Nanobody variants against ribosomal subunit interface protein

The target was ribosomal subunit interface protein, possibly a single domain of it: MKVQINTDKNIEGSARLESYFAAETEKSLDRFQDKITRVEIHFGDENGEKFSLHDKKCVIEVRPVKLQPITVTEHAESLEKAFSGALAKAKKSLTTTFEKIKEH

The starting nanobody, numbered sequentially along its chain: EVQLVESGGGLVQAGGSLRLSCAASGSYSSVFVEGWYRQAPGKQRVVVASIFSLGKTQYSNSVKGRFTISRDNAKNTVYLQMNSLKPEDTAVYYCWLLDQDLNEYWGQGTQVTVSS

Structure prediction before any mutation:
Amino acid sequence: MKVQINTDKNIEGSARLESYFAAETEKSLDRFQDKITRVEIHFGDENGEKFSLHDKKCVIEVRPVKLQPITVTEHAESLEKAFSGALAKAKKSLTTTFEKIKEH
Amino acid sequence: EVQLVESGGGLVQAGGSLRLSCAASGSYSSVFVEGWYRQAPGKQRVVVASIFSLGKTQYSNSVKGRFTISRDNAKNTVYLQMNSLKPEDTAVYYCWLLDQDLNEYWGQGTQVTVSS
């Protein structure tokens, strides 16, 4: 699978972000590696407004082979927590999707 | 204004050790990731080590096992312990901070020179 990191801002030091999050994604989704072509991870802020302690957002889009993309969103107090929550949601959705296919 | 001030650089013989410090001051969001980059003469600036706000660390292959990144949150200071230094570690070392709003900050750099 190919993992891509997108942010709302241009970040000169982004190579470390890509390396870290790609490694974590590949580890978490390892059992689906042959069934996923692409994972896109987007980090951002909710509407740019300051309403909540959970204003950091991570959106993960997973593109399974020959299936509709799966998109999940998590909000949290930090980017790492938003990522971890979104990744857990993606893993759960993939597990459910592929278990249903196997069952028919 | 946010300032990152590196210290601890200098001249050291091969096999020696140095500890770099990066003190962060000013008004910024909570830290997302901090790290060290280096730039050897005539080369691009490359990542050396990073530490995320929850404590996860990463290292370039060229420094694994020799360098250790750590953070003292009470002092807003990140350290790079450099052991078993080699002449190829000679570079300007830059502190780097990315906050939770994805604002990026760089230090001015500190020279590390490793002689044989």

All structures and binding outcomes described here were computed, not measured.

The variant with Leu98Ile and Leu102Phe, both in CDR3, was predicted to impair binding relative to the starting design, its parent. Leu98 had lain against target Ile11 and Leu17, but isoleucine reached only Leu17. Phe102 kept the leucine's contacts with target Thr7, Ile11 and Leu79 and added Lys9, Leu17 and Phe43. Binder Tyr37 lost its hydrogen bond to the target's Gly13 backbone, so the bulkier ring may have displaced its surroundings, although neither edit was tested alone.

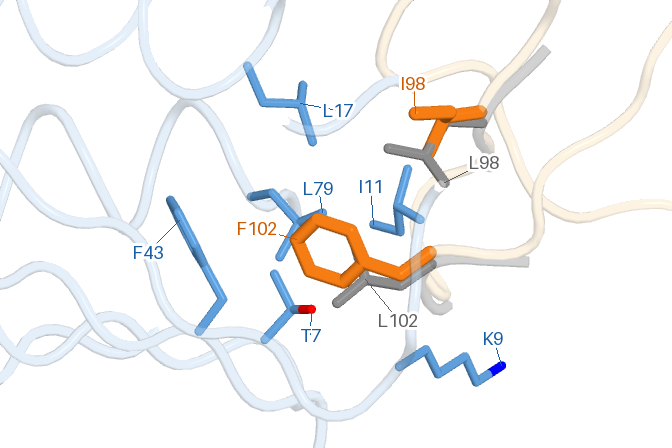
Leu98Ile and Leu102Phe near target Thr7, Ile11, Leu17, Phe43 and Leu79, with old side chains gray, new ones orange and target residues blue. In every panel, a dashed line is a polar contact in that particular model; some don't hold up in repeat predictions, and the text doesn't count them.

Phe52Tyr in CDR2 with Asp101Glu in CDR3 left predicted binding about the same. Tyr52 still touched target Leu17 and Tyr20 but no longer Phe21. Glu101 preserved the salt bridge to target Lys56 and the backbone hydrogen bond to Lys9, while approaching acidic Asp55 as well as Asp45. Binder Gln58 lost its hydrogen bond to target Arg16. Neither edit was kept.

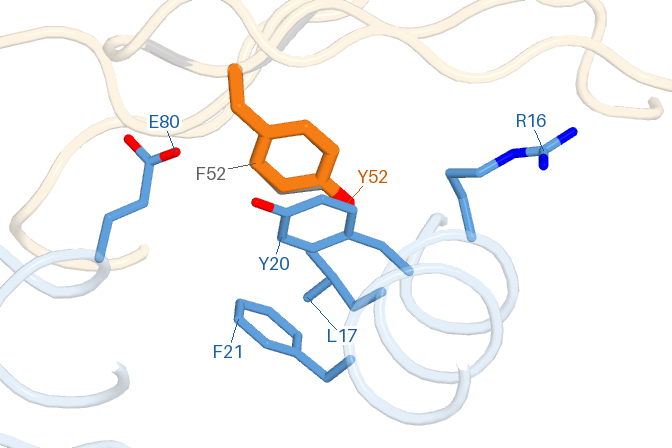
Phe52Tyr beside target Leu17, Tyr20 and Phe21.

Combining Phe32Leu in CDR1 with Leu98Phe was predicted to impair binding. The variant could not be placed reliably on the target, so its contacts were unknown. In the parent, Phe32 sat against target Leu17, Phe21, Leu79 and Glu80, and Leu98 shared Leu17 with it. Moving the aromatic ring between these positions may have spoiled the fit to this largely hydrophobic patch.

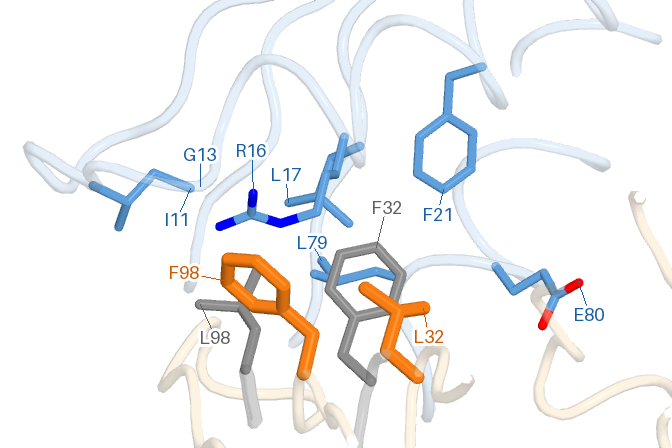
Phe32Leu and Leu98Phe with target Ile11, Leu17, Phe21, Leu79 and Glu80.

Gln58Ile in CDR2 and Gln100Asn in CDR3 were together predicted to improve binding, and this variant became the parent. Ile58 gave up a hydrogen bond to target Arg16 but stayed against Arg16 and Tyr20, whose aliphatic stem and ring could suit a nonpolar neighbor. The shorter Asn100 kept its contact with target Ser78 and its hydrogen bond to the Leu79 backbone, losing those to Lys56 and Glu80. The backbone of binder Leu54 gained a hydrogen bond to Glu80. Better fit may have outweighed the lost bonds, though the edits' shares could not be separated.

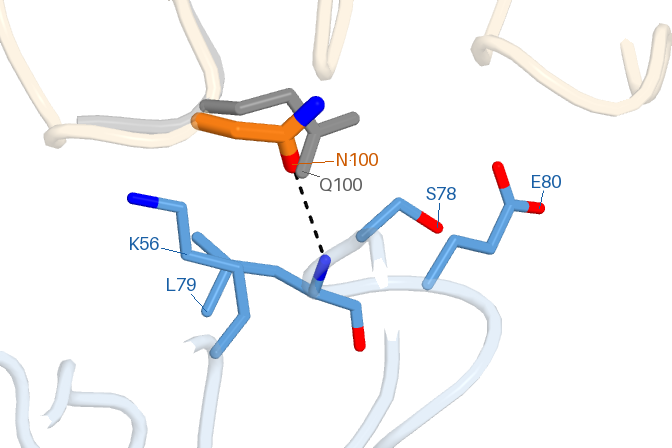
Gln100Asn among target Lys56, Ser78, Leu79 and Glu80.

Phe32Tyr with Asn100Gln was predicted to impair binding severely, and gave no dependable model of the complex. Glutamine at 100 had been accommodated in the starting design, so suspicion fell mainly on Tyr32. Its hydroxyl may have been hard to bury near target Leu17, Phe21 and Leu79.

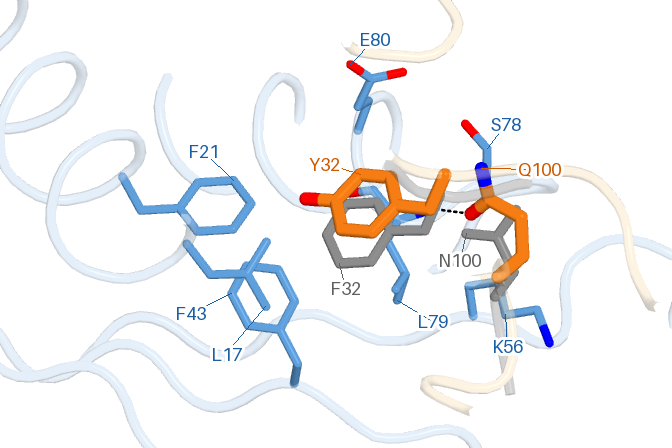
Phe32Tyr and Asn100Gln with target Leu17, Phe21, Ser78, Leu79 and Glu80.

For Tyr59Gln in CDR2 plus Asn100Tyr, the prediction was greatly impaired binding, again with an uncertain placement. Tyr59 had only grazed target Arg16, whereas Asn100 had bonded to the target's Leu79 backbone. A large ring might not have fitted in place of that small amide, but losing Tyr59 could also have unsettled the nanobody itself.

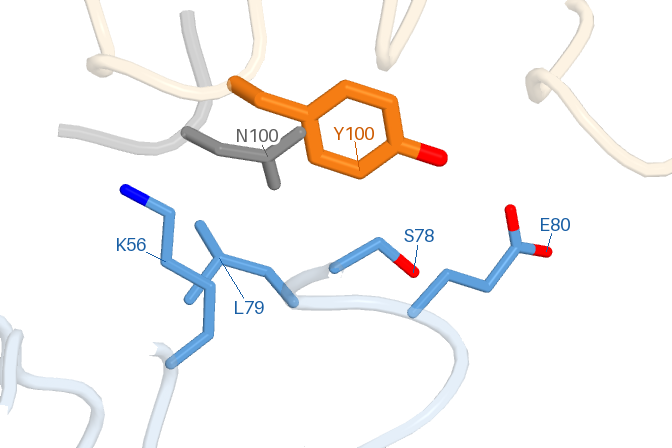
Asn100Tyr near target Lys56, Ser78, Leu79 and Glu80.

Pairing Phe32Tyr with Trp96Thr in CDR3 was predicted to impair binding sharply. No trustworthy binding geometry emerged. Trp96 had covered target Gly13, where the absence of a side chain lets a broad ring approach the backbone, and threonine offered much less surface. Tyr32 had now appeared in two poor variants, though always with another edit.

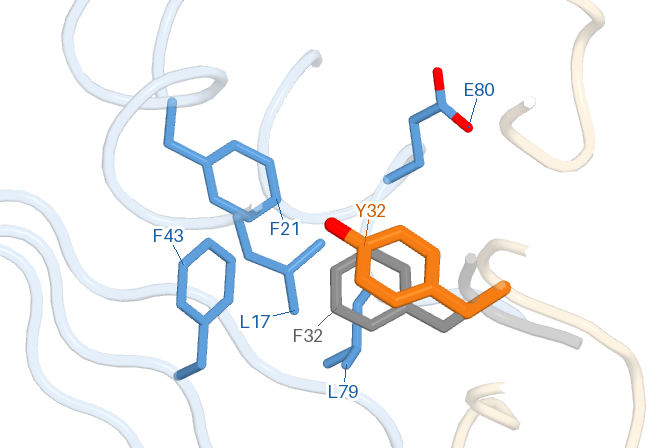
Phe32Tyr facing target Leu17, Phe21, Phe43, Leu79 and Glu80.

On its own, Ser53Gly in CDR2 was predicted to improve binding, and it was carried into the parent. Serine had hydrogen-bonded to target Glu80 through both backbone and side chain, while glycine made only marginal contact. The contacts did not explain the gain. One possibility was that glycine's backbone freedom relieved strain in the loop.

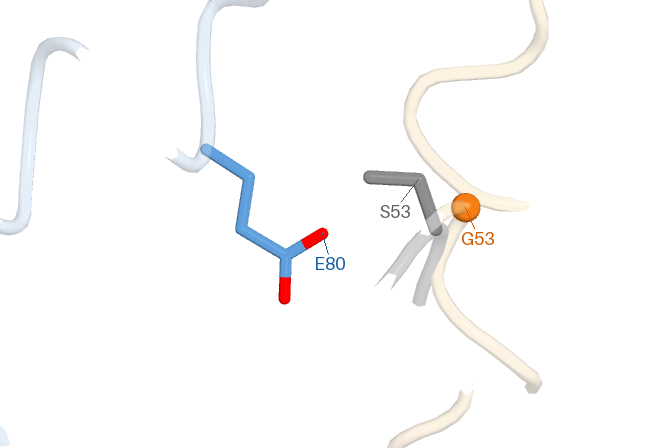
Ser53Gly next to target Glu80.

The CDR2 edits Leu54Val and Tyr59Lys were predicted to impair binding greatly. Leu54 had rested against target Glu80 and Lys81, with a backbone hydrogen bond to Glu80. The shorter, beta-branched valine retained only the packing against Glu80. Lys59, like the tyrosine, scarcely reached target Arg16, but it brought a positive charge near that arginine. Either edit could have contributed.

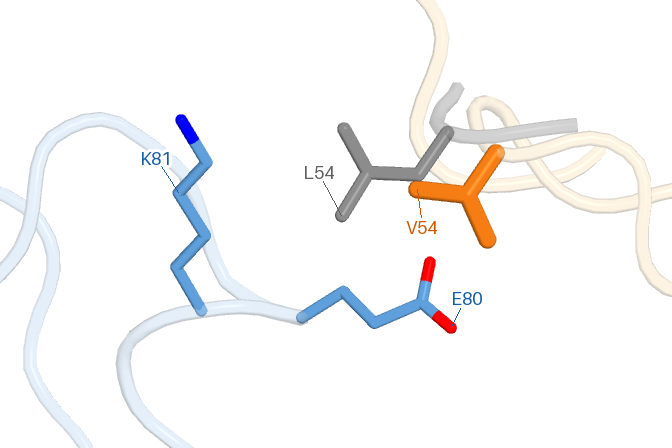
Leu54Val beside target Glu80 and Lys81.

A large predicted impairment of binding followed from Gly53Phe with Leu54Asn. Phe53 pressed against target Tyr20 and Glu80, while Asn54 left Glu80 and Lys81 and merely brushed Tyr20. The binder shifted, with its Phe32 trading target Phe43, Leu79 and Glu80 for Tyr20. New contacts, binder Phe52 against target Arg16 and a salt bridge from binder Arg45 to target Glu12, apparently did not make up for drawing Phe32 away from its hydrophobic site.

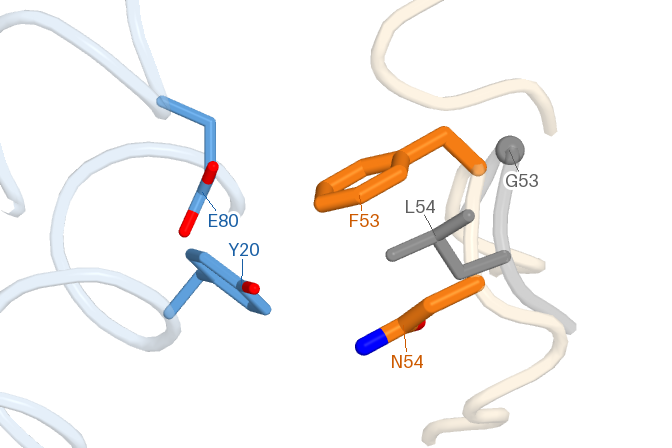
Gly53Phe and Leu54Asn with target Tyr20 and Glu80, the parent superimposed on the variant's pose.

Val33Trp in CDR1 with Trp96His was predicted to impair binding. Val33 had hardly reached target Leu17, whereas tryptophan lay against both Arg16 and Leu17. Binder Arg45 also formed a salt bridge with target Glu12. His96, however, had only slight contact with target Gly13. That loss may have outweighed the gains, or tryptophan may have been too large at 33.

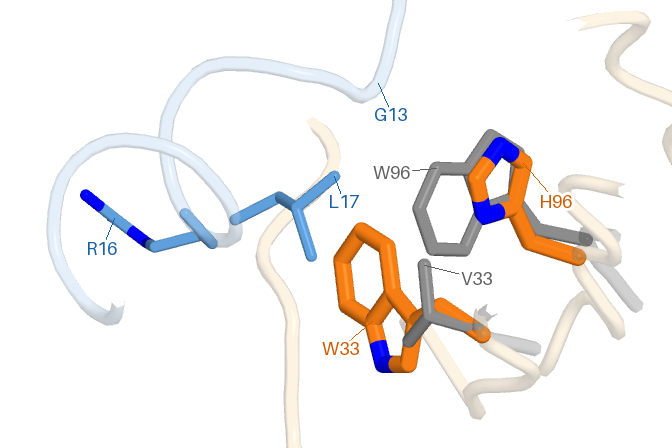
Val33Trp and Trp96His with target Gly13, Arg16 and Leu17.

Predicted binding was essentially unchanged by Asn103Arg in CDR3, which was not kept. It replaced a hydrogen bond to target Lys9 with a positive charge close to that lysine. The lack of a penalty suggested that the bond contributed little, perhaps because both side chains could turn toward water.

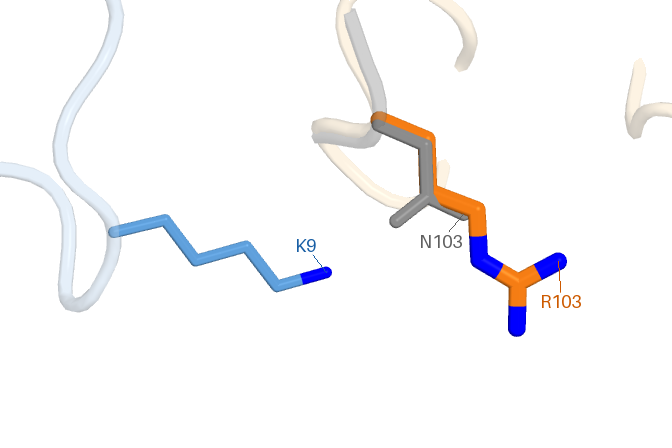
Asn103Arg near target Lys9.

The lone edit Trp96Phe was predicted to impair binding. The smaller ring left target Gly13 for Arg16, which binder Tyr37 now also touched and binder Ile58 no longer did. Binder Trp106 lost both its hydrogen bond and its packing with target Glu12. An aromatic ring alone was therefore not enough, and tryptophan seemed to help keep the neighboring contacts in place.

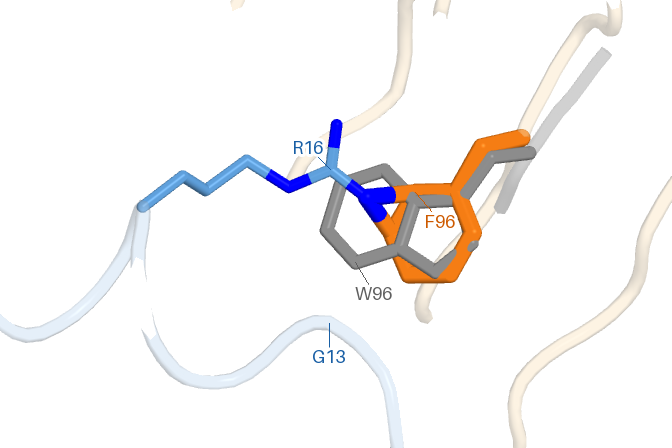
Trp96Phe with target Gly13 and Arg16.

Together, Val33Phe and the CDR2 edit Ser50Asn were predicted to improve binding, and both entered the parent. Phe33 reached target Arg16 and Leu17, as tryptophan had, but with less bulk and with Trp96 intact. Ser50 had simply leaned against Arg16, whereas Asn50 hydrogen-bonded to it. Binder Ser60 gained a hydrogen bond to Arg16 too, and binder Phe52 gained contact with Leu17. The pair plausibly gave the arginine both nonpolar cover and polar partners for its charged tip.

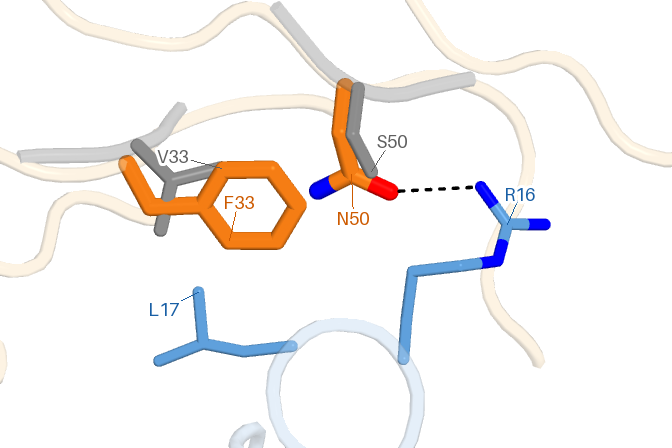
Val33Phe and Ser50Asn beside target Arg16 and Leu17.

Trp96Gln with Asn103Tyr made no appreciable difference to predicted binding, and the parent stayed. Gln96 exchanged packing against target Gly13 for a hydrogen bond to its backbone, while Tyr103 lost the bond to target Lys9 and only skimmed it. Binder Asn50 added packing against target Arg16, and binder Trp106 lost its hydrogen bond to target Glu12. Position 96 thus seemed to tolerate a smaller residue here, perhaps because it still engaged Gly13.

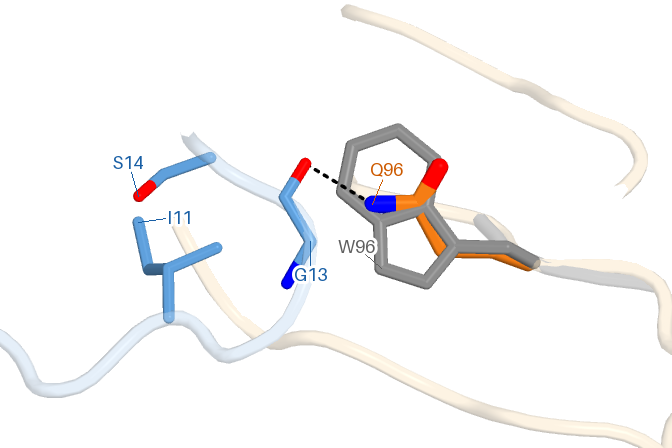
Trp96Gln near target Ile11, Gly13 and Ser14.

With Tyr28Phe in CDR1 and Asn103Arg, predicted binding stayed about level, and neither edit was retained. Neither aromatic residue at 28 made lasting contact with the target. Arg103 made none either, and giving up asparagine's hydrogen bond to target Lys9 again appeared to cost little.

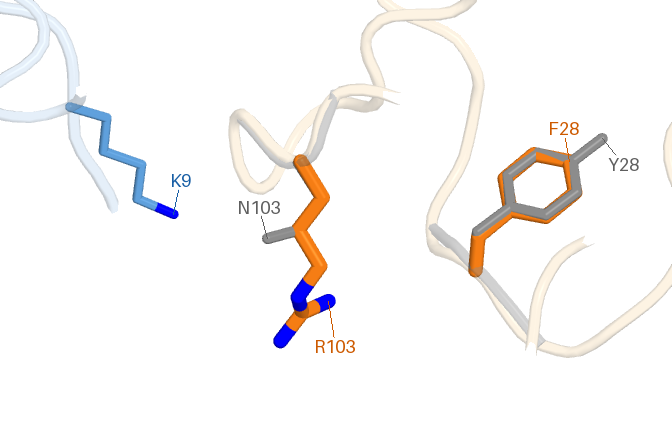
Tyr28Phe and Asn103Arg, with target Lys9.

The best design overall carried Val33Phe, Ser50Asn, Ser53Gly, Gln58Ile and Gln100Asn. It was predicted to improve binding greatly over the starting design, and its interface was modelled with confidence.

Its sequence was: EVQLVESGGGLVQAGGSLRLSCAASGSYSSVFFEGWYRQAPGKQRVVVANIFGLGKTIYSNSVKGRFTISRDNAKNTVYLQMNSLKPEDTAVYYCWLLDNDLNEYWGQGTQVTVSS

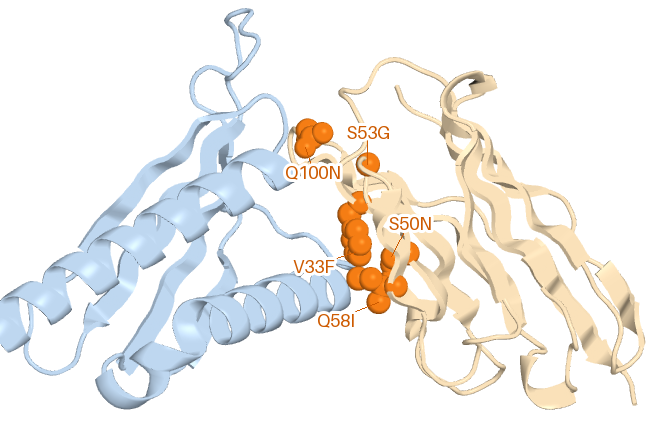
The final complex, with the target pale blue, the binder pale orange and side chains that differ from the start as orange spheres.

The predictions favored hydrophobic cover for the target surface around Leu17, Tyr20, Phe21, Phe43 and Leu79, supplied by binder Phe32, Phe33, Phe52 and Leu102, with Leu98 against target Ile11. At target Arg16, they favored nonpolar neighbors such as binder Phe33 and Ile58 alongside neutral hydrogen-bond partners such as Asn50 and Ser60. Near target Ser78 to Lys81, the preferred binder residues were glycine at 53, leucine at 54 and a short amide at 100. Target Gly13 was suited by tryptophan at binder 96, with glutamine apparently tolerated. An acid at binder 101 paired with target Lys56, and binder Glu104 and Trp106 engaged target Glu12, though none of these was tested alone. Binder positions 28 and 103 appeared permissive.

The predictions argued against phenylalanine at binder 96. Less certainly, since these edits came in pairs, they also disfavored replacing binder Phe32, Leu54, Tyr59 or Leu98, or placing large rings at 53, 100 or 102. Extra contacts did not help in variants where the existing ones around target Gly13 or the hydrophobic patch were disturbed.